Mutating a minibinder against a DUF6894 domain-containing protein

The target was a DUF6894 domain-containing protein from Hyphomicrobiales.

Target sequence: MGRYYFDLNNGDGRFVDEDGLEFDTREQAVDAASRILLDIARDEIPEMGRGIASISMRDAQSKPIGIISLTFLTEWFDESADQQNHADR

Starting binder sequence: QTRRQRILNAEFRYFLAKAMAQGDVSVEDVLKKILEILSKSGMSPAAKSTVRKRFKALVAEDDDEEDDDRLKLDPEKARKFIKLVKEVAKEDD

All structures and binding effects described here were predicted by computation, and none should be taken as an experimental result.

The first candidate carried p.Tyr14Asp in helix 1 of the binder. Tyr14 had hydrogen-bonded to the backbone of target Phe6 and packed against Leu8, Phe15 and Ile40. The modelled interface deteriorated sharply, and the starting sequence remained the working design. No reliable binding pose emerged, probably because a short, charged side chain was costly to bury among these hydrophobic residues.

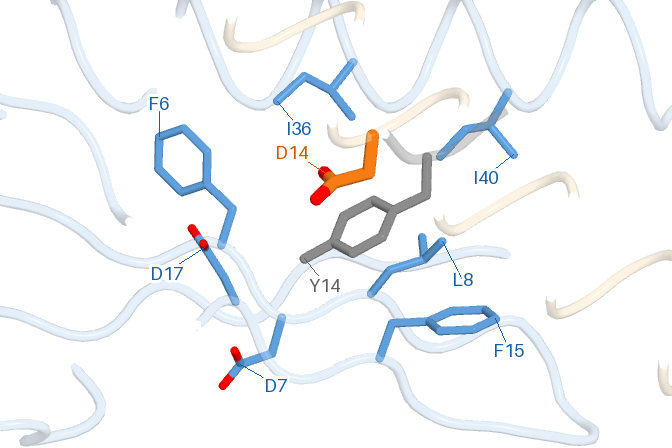
The p.Tyr14Asp site, with the old side chain in gray, the new one in orange and target residues, including Phe6, Leu8, Phe15 and Ile40, in blue. Here and below, any dashes link polar atoms that lie close in one sampled model; the description keeps to bonds found in a majority of the models.

The next candidate combined p.Lys18His and p.Met20Phe in helix 1. Lys18 had formed a salt bridge with target Asp17, while Met20 lay against target Asp39. The pair was rejected after a large deterioration in the modelled interface. The binder could not be placed with confidence. Histidine, being short and mostly neutral, may have failed to replace the salt bridge, but the two effects could not be separated.

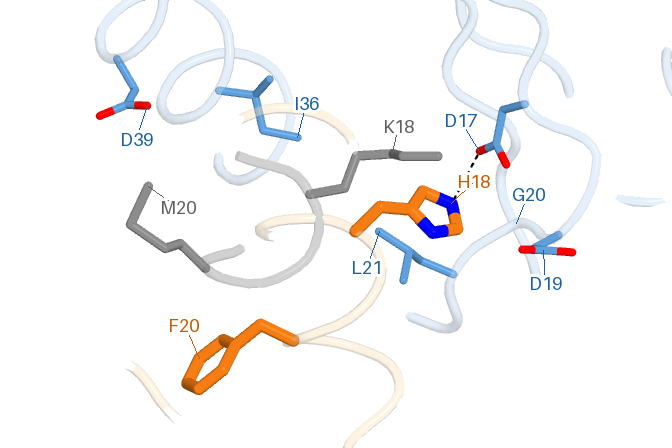
Mutations p.Lys18His and p.Met20Phe near target Asp17 and Asp39.

With p.Tyr14Trp, a larger aromatic residue replaced the tyrosine that touched target Phe6, Leu8, Phe15 and Ile40. The modelled interface deteriorated, though less than with aspartate, and the tyrosine was kept. The pose was again uncertain. Tryptophan preserved hydrophobic character, but its double ring may have been too bulky for the site.

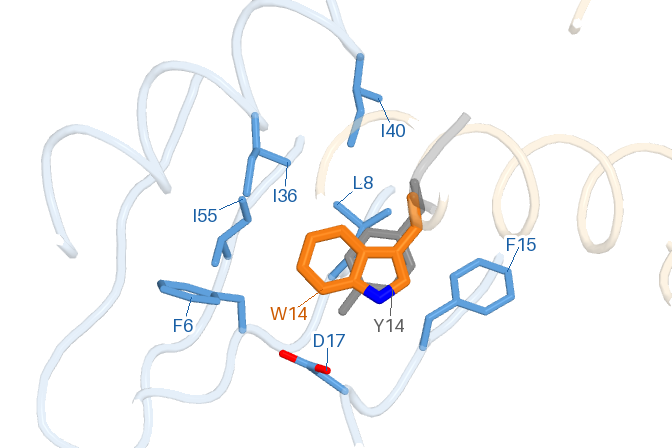
Mutation p.Tyr14Trp among target Phe6, Leu8, Phe15 and Ile40.

Mutation p.Tyr14Leu put an aliphatic side chain against the same target patch, removing the hydroxyl that could bond to the Phe6 backbone. The modelled interface improved, and this candidate became the working design. Leu14 packed against target Leu8 and Phe15, and binder Lys18 now reached target Gly20 and Leu21, although binder Ile7 and Ala10 lost packing. Together, the substitutions suggested that a medium-sized hydrophobic residue let the helix settle more favorably, and that the hydrogen bond was dispensable.

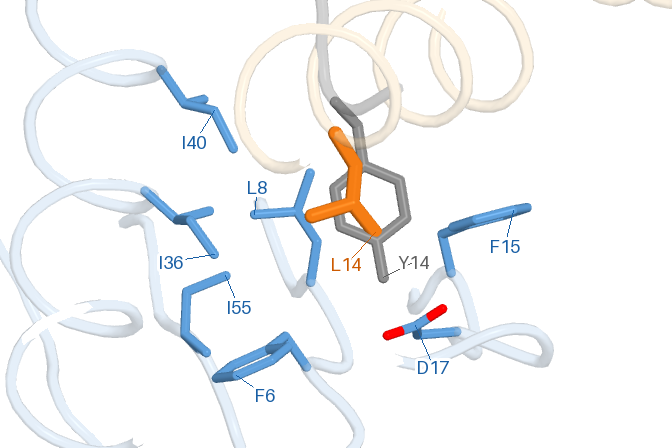
Mutation p.Tyr14Leu among target Phe6, Leu8, Phe15 and Ile40.

Next came p.Arg6Ile and p.Lys18Thr in helix 1. Arg6 had paired with target Asp12, and Lys18 had paired with target Asp17 while lying along Gly20 and Leu21. A severe deterioration of the modelled interface ruled this candidate out. It gave no dependable pose. Each mutation removed a positive charge facing an acidic loop residue, a plausible cause, although their shares were unknown.

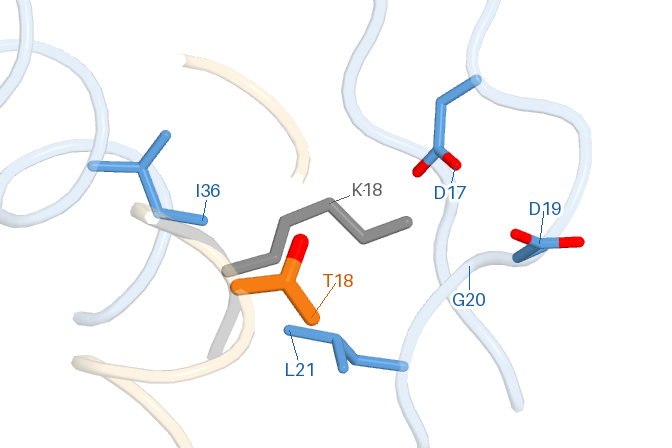
Mutation p.Lys18Thr near target Asp17, Gly20 and Leu21, with the variant superimposed on the earlier design's pose.

In helix 4, p.Arg79Val was combined with p.Lys86Arg. Arg79 had formed a salt bridge with target Asp43 while sitting near the similarly charged Arg42, and Lys86 had paired with target Glu47. The modelled interface deteriorated, so neither was adopted. Arg86 preserved the bridge to Glu47, whereas Val79 only grazed Asp43. Losing the Asp43 bridge may have outweighed any relief from repulsion.

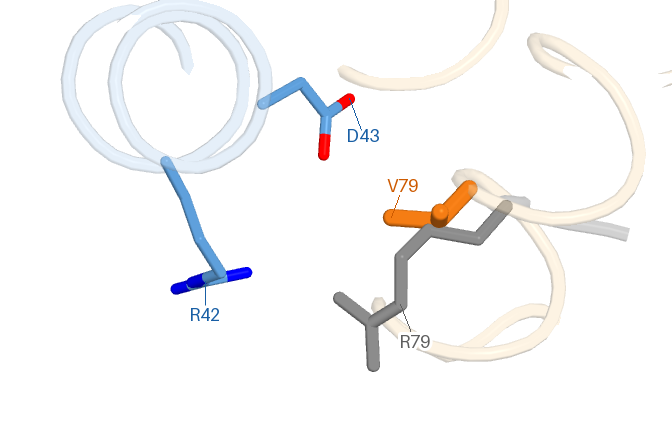
Mutation p.Arg79Val beside target Arg42 and Asp43.

Another candidate joined p.Arg3Tyr and p.Arg13Asn in helix 1. Arg3 had hydrogen-bonded to the backbone of target Asp12, and Arg13 had made salt bridges with target Asp43 and Glu44. Here the modelled interface deteriorated greatly, and both arginines stayed. No convincing pose was found. A short, neutral asparagine could not reproduce those salt bridges, though the tyrosine may also have contributed.

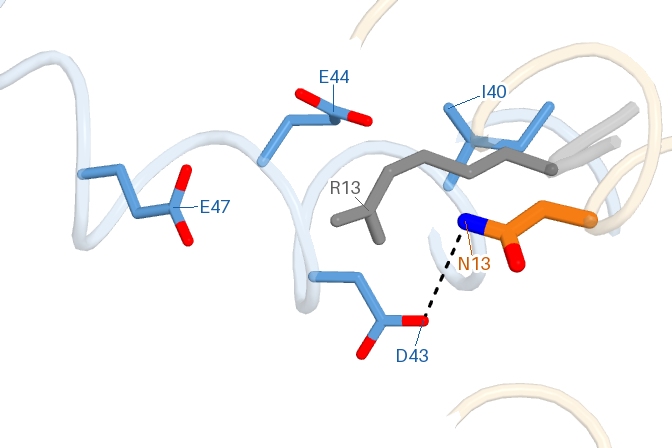
Mutation p.Arg13Asn near target Asp43, Glu44 and Glu47.

Mutations p.Ala10Asn and p.Ala21Val enlarged two small residues in helix 1. Ala10 had only brushed target Leu8 and Asn10, while Ala21 rested on target Ile36. The modelled interface improved, and both entered the working design. The new asparagine packed against target Leu8 and Phe15 and hydrogen-bonded to target Asn10 and Asp12. Val21 reached target Phe23, Ala32 and Arg35 as well as Ile36, while binder Arg3 lost its backbone hydrogen bond. Both substitutions appeared to fill spare room with suitable chemistry, polar beside the loop and hydrophobic against the helix, but neither was tested alone.

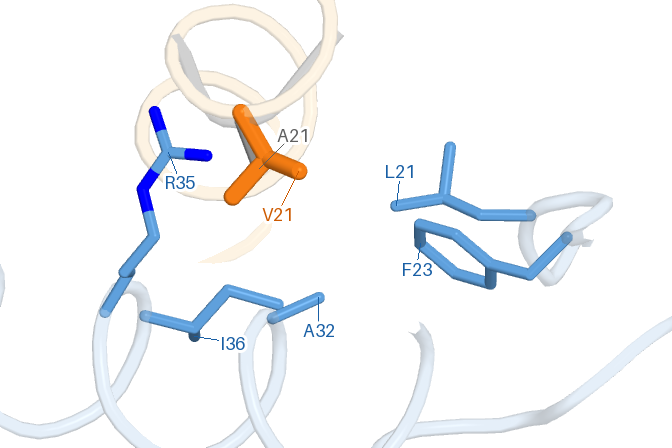
Mutation p.Ala21Val among target Phe23, Ala32, Arg35 and Ile36.

The following candidate carried p.Met20Arg in helix 1 and p.Pro75Phe in helix 4. Met20 had contacted target Asp39, and Pro75 had contacted target Arg42. This pair was also carried forward, because the modelled interface improved. Arg20 added a salt bridge to its packing against Asp39, and Phe75 covered both Arg42 and Asp43. Elsewhere, binder Asn10 bonded to the backbone of target Gly13, binder Arg13 paired with target Asp12, and binder Leu14 reached target Phe6. Charge matching and broader packing could each have helped.

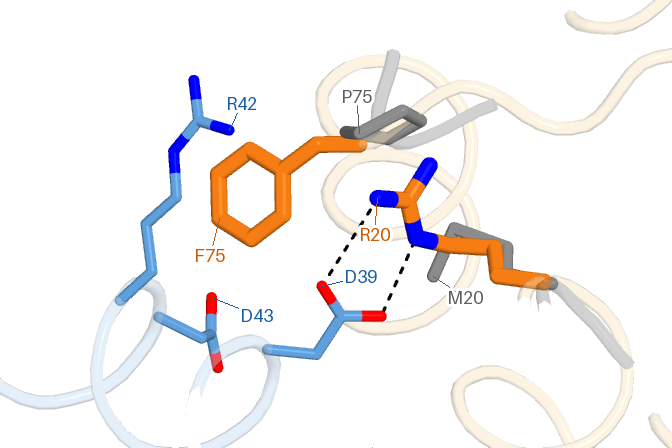
Mutations p.Met20Arg and p.Pro75Phe near target Asp39, Arg42 and Asp43.

Two aspartates were then introduced into helix 1 by p.Arg6Asp and p.Glu11Asp. Arg6 had been lying against target Asp12, and Glu11 against target Phe15. The modelled interface deteriorated, leaving the working design as it was. Asp6 brought a negative charge close to Asp12, and Asp11 made no lasting contact. Repulsion and shortened reach were both reasonable explanations.

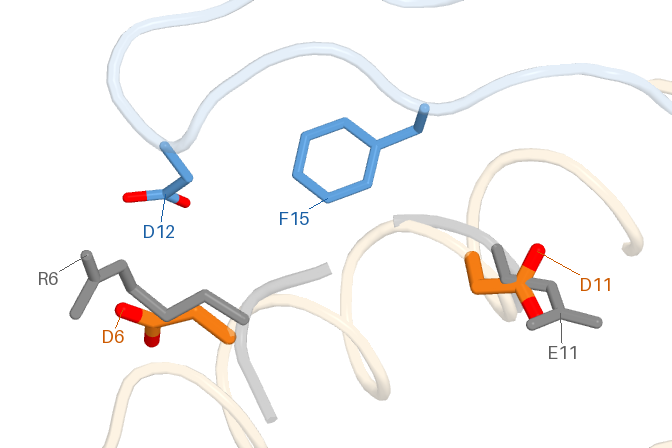
Mutations p.Arg6Asp and p.Glu11Asp near target Asp12 and Phe15.

Mutation p.Ile7Gly in helix 1 was paired with p.Phe75His. Ile7 had made only glancing contact with target Asp12, Arg14 and Phe15, whereas Phe75 packed against target Arg42 and Asp43. The result was a deterioration of the modelled interface, and the pair was dropped. Gly7 just brushed Phe15. His75 contacted and hydrogen-bonded to Arg42 but no longer covered Asp43. The smaller ring may have packed less well, and glycine may have destabilized the helix.

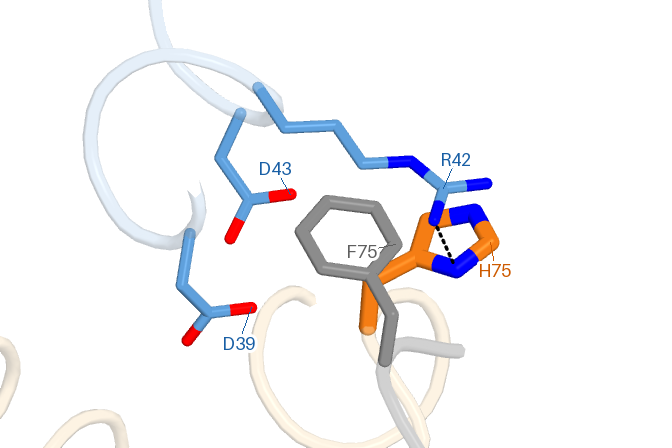
Mutation p.Phe75His near target Asp39, Arg42 and Asp43.

On its own, p.Phe75Arg placed a positive side chain where the ring had covered target Arg42 and Asp43. The modelled interface deteriorated, and phenylalanine was retained. Arg75 formed a salt bridge with Asp43, but it also pressed its charge close to Arg42. A neutral ring probably suited this site of mixed charges better.

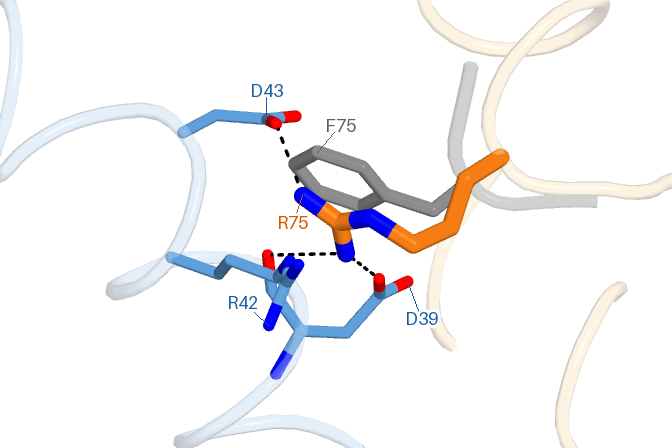
Mutation p.Phe75Arg near target Asp39, Arg42 and Asp43.

The same p.Phe75Arg mutation, again removing the ring from target Arg42 and Asp43, was then combined with p.Ala78Arg in helix 4. Ala78 had made no consistent target contact. The modelled interface was essentially unchanged, and the working design stood. Arg75 bonded to the backbone of Arg42 but remained near its charge. Arg78 formed salt bridges with target Asp39 and Asp43, while binder Arg79 lost its bridge to Asp43. Comparison with the previous candidate suggested that Arg78 offset the cost of Arg75.

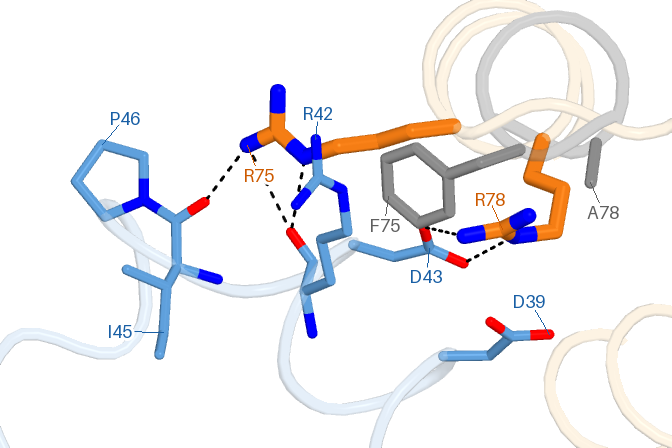
Mutations p.Phe75Arg and p.Ala78Arg near target Asp39, Arg42 and Asp43.

Back in helix 1, a candidate carried p.Asn10Ser and p.Val21Ile. Binder Asn10 had packed against target Leu8 and hydrogen-bonded to target Asn10 and the Gly13 backbone. Val21 had sat among target Phe23, Ala32, Arg35 and Ile36. Because the modelled interface deteriorated, neither mutation was kept. Ser10 bonded to target Asn10 and Glu44 but gave up Leu8 and Gly13, while Ile21 kept the valine's contacts and added target Leu21. Serine may have been too short, although crowding by isoleucine could not be excluded.

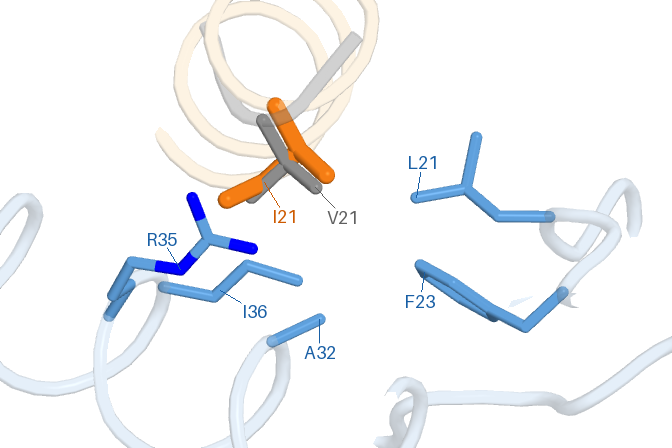
Mutation p.Val21Ile among target Leu21, Phe23, Ala32, Arg35 and Ile36.

Mutations p.Ile7Tyr and p.Ala17Ile added bulk to helix 1. Ile7 had lightly touched target Asp12, Arg14 and Phe15, and Ala17 had packed against target Ile36. The modelled interface deteriorated markedly, and the candidate was discarded. Tyr7 lay against target Arg14, and Ile17 against Ile36, Asp39 and Ile40, but binder Asn10, Arg13 and Leu14 lost their respective contacts with target Gly13, Asp12 and Phe6. The extra bulk may have shifted the helix, although other candidates lost these same contacts at smaller cost.

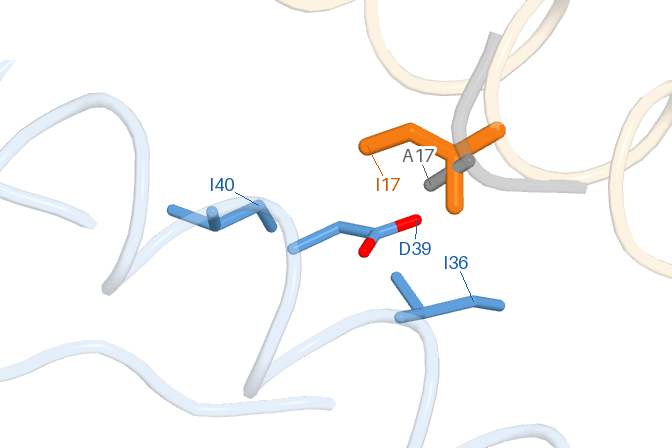
Mutation p.Ala17Ile against target Ile36, Asp39 and Ile40.

In helix 4, p.Lys86Ile replaced a lysine that by now only skimmed target Glu47. The modelled interface deteriorated, so Lys86 stayed. Ile86 made no persistent contact, and several contacts along binder helix 1 rearranged. The slight local loss did not readily explain the outcome, but the lysine may have supplied longer-range attraction to the acidic target.

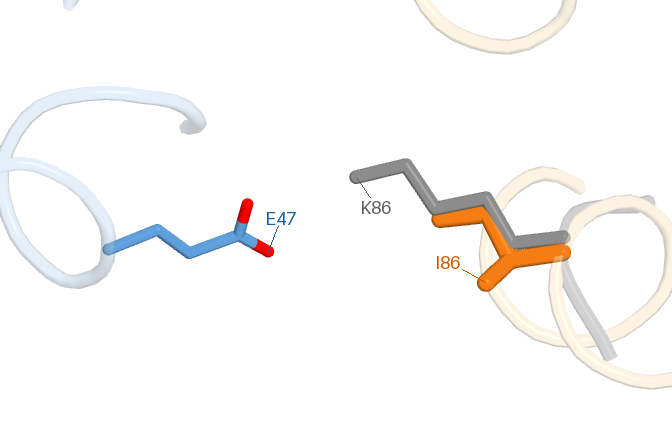
Mutation p.Lys86Ile near target Glu47.

A further candidate combined p.Asn10Gly with p.Glu66Val. Binder Asn10 had engaged target Leu8, Asn10 and Gly13, whereas Glu66 lay in a binder loop without steady target contact. The modelled interface deteriorated, and both were rejected. Gly10 lost the hydrogen bonds and scarcely reached target Leu8 and Phe15, while Val66 still made no regular contact. Removing the asparagine was the likelier cause, consistent with the serine candidate, but it was not tested separately.

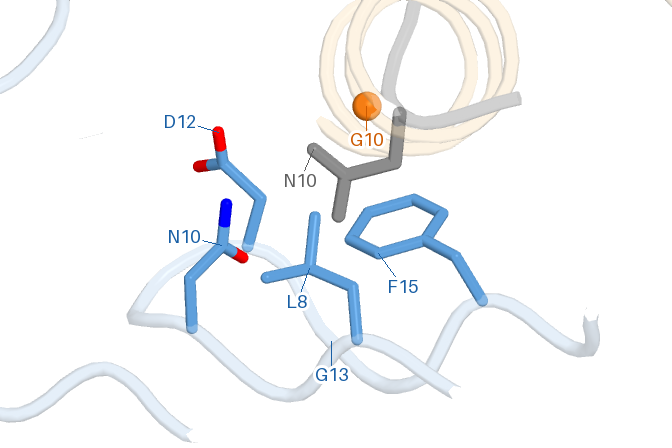
Mutation p.Asn10Gly near target Leu8, Asn10, Asp12, Gly13 and Phe15.

The best design overall carried p.Ala10Asn, p.Tyr14Leu, p.Met20Arg, p.Ala21Val and p.Pro75Phe. Its modelled interface was confidently predicted and greatly improved over that of the starting binder.

Final binder sequence: QTRRQRILNNEFRLFLAKARVQGDVSVEDVLKKILEILSKSGMSPAAKSTVRKRFKALVAEDDDEEDDDRLKLDFEKARKFIKLVKEVAKEDD

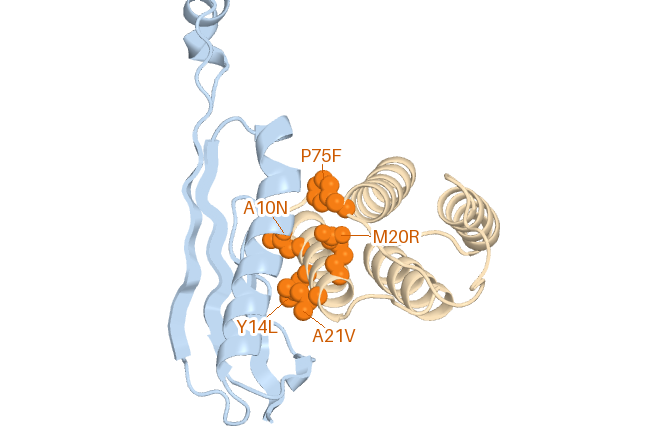
The whole final complex, with the target in pale blue, the binder in pale orange and side chains that differ from the start as orange spheres.

For this target, the predictions favored a binder whose helix 1 carried most of the interface on modestly sized hydrophobic residues. Leu14 lay against target Phe6 and Phe15, Ala17 against Ile36, and Val21 among Phe23, Ala32, Arg35 and Ile36. At binder position 10, they favored asparagine, able both to pack against target Leu8 and to hydrogen-bond with the neighboring loop.

Around this core, they favored long, positive side chains facing the target's acidic residues: Arg6 near Asp12, Arg13 with Asp12 and Asp43, Lys18 with Asp17, Arg20 with Asp39, Arg79 with Asp43, and Lys86 near Glu47. Binder position 75, beside target Arg42, did best with a neutral aromatic ring. Many of these preferences rested on paired mutations and were therefore tentative.

The predictions argued against aspartate or tryptophan at binder position 14, added bulk at positions 7 and 17 together, a shorter side chain at position 10, removal of the positive charges around the core, and like charges placed beside target Asp12 or Arg42.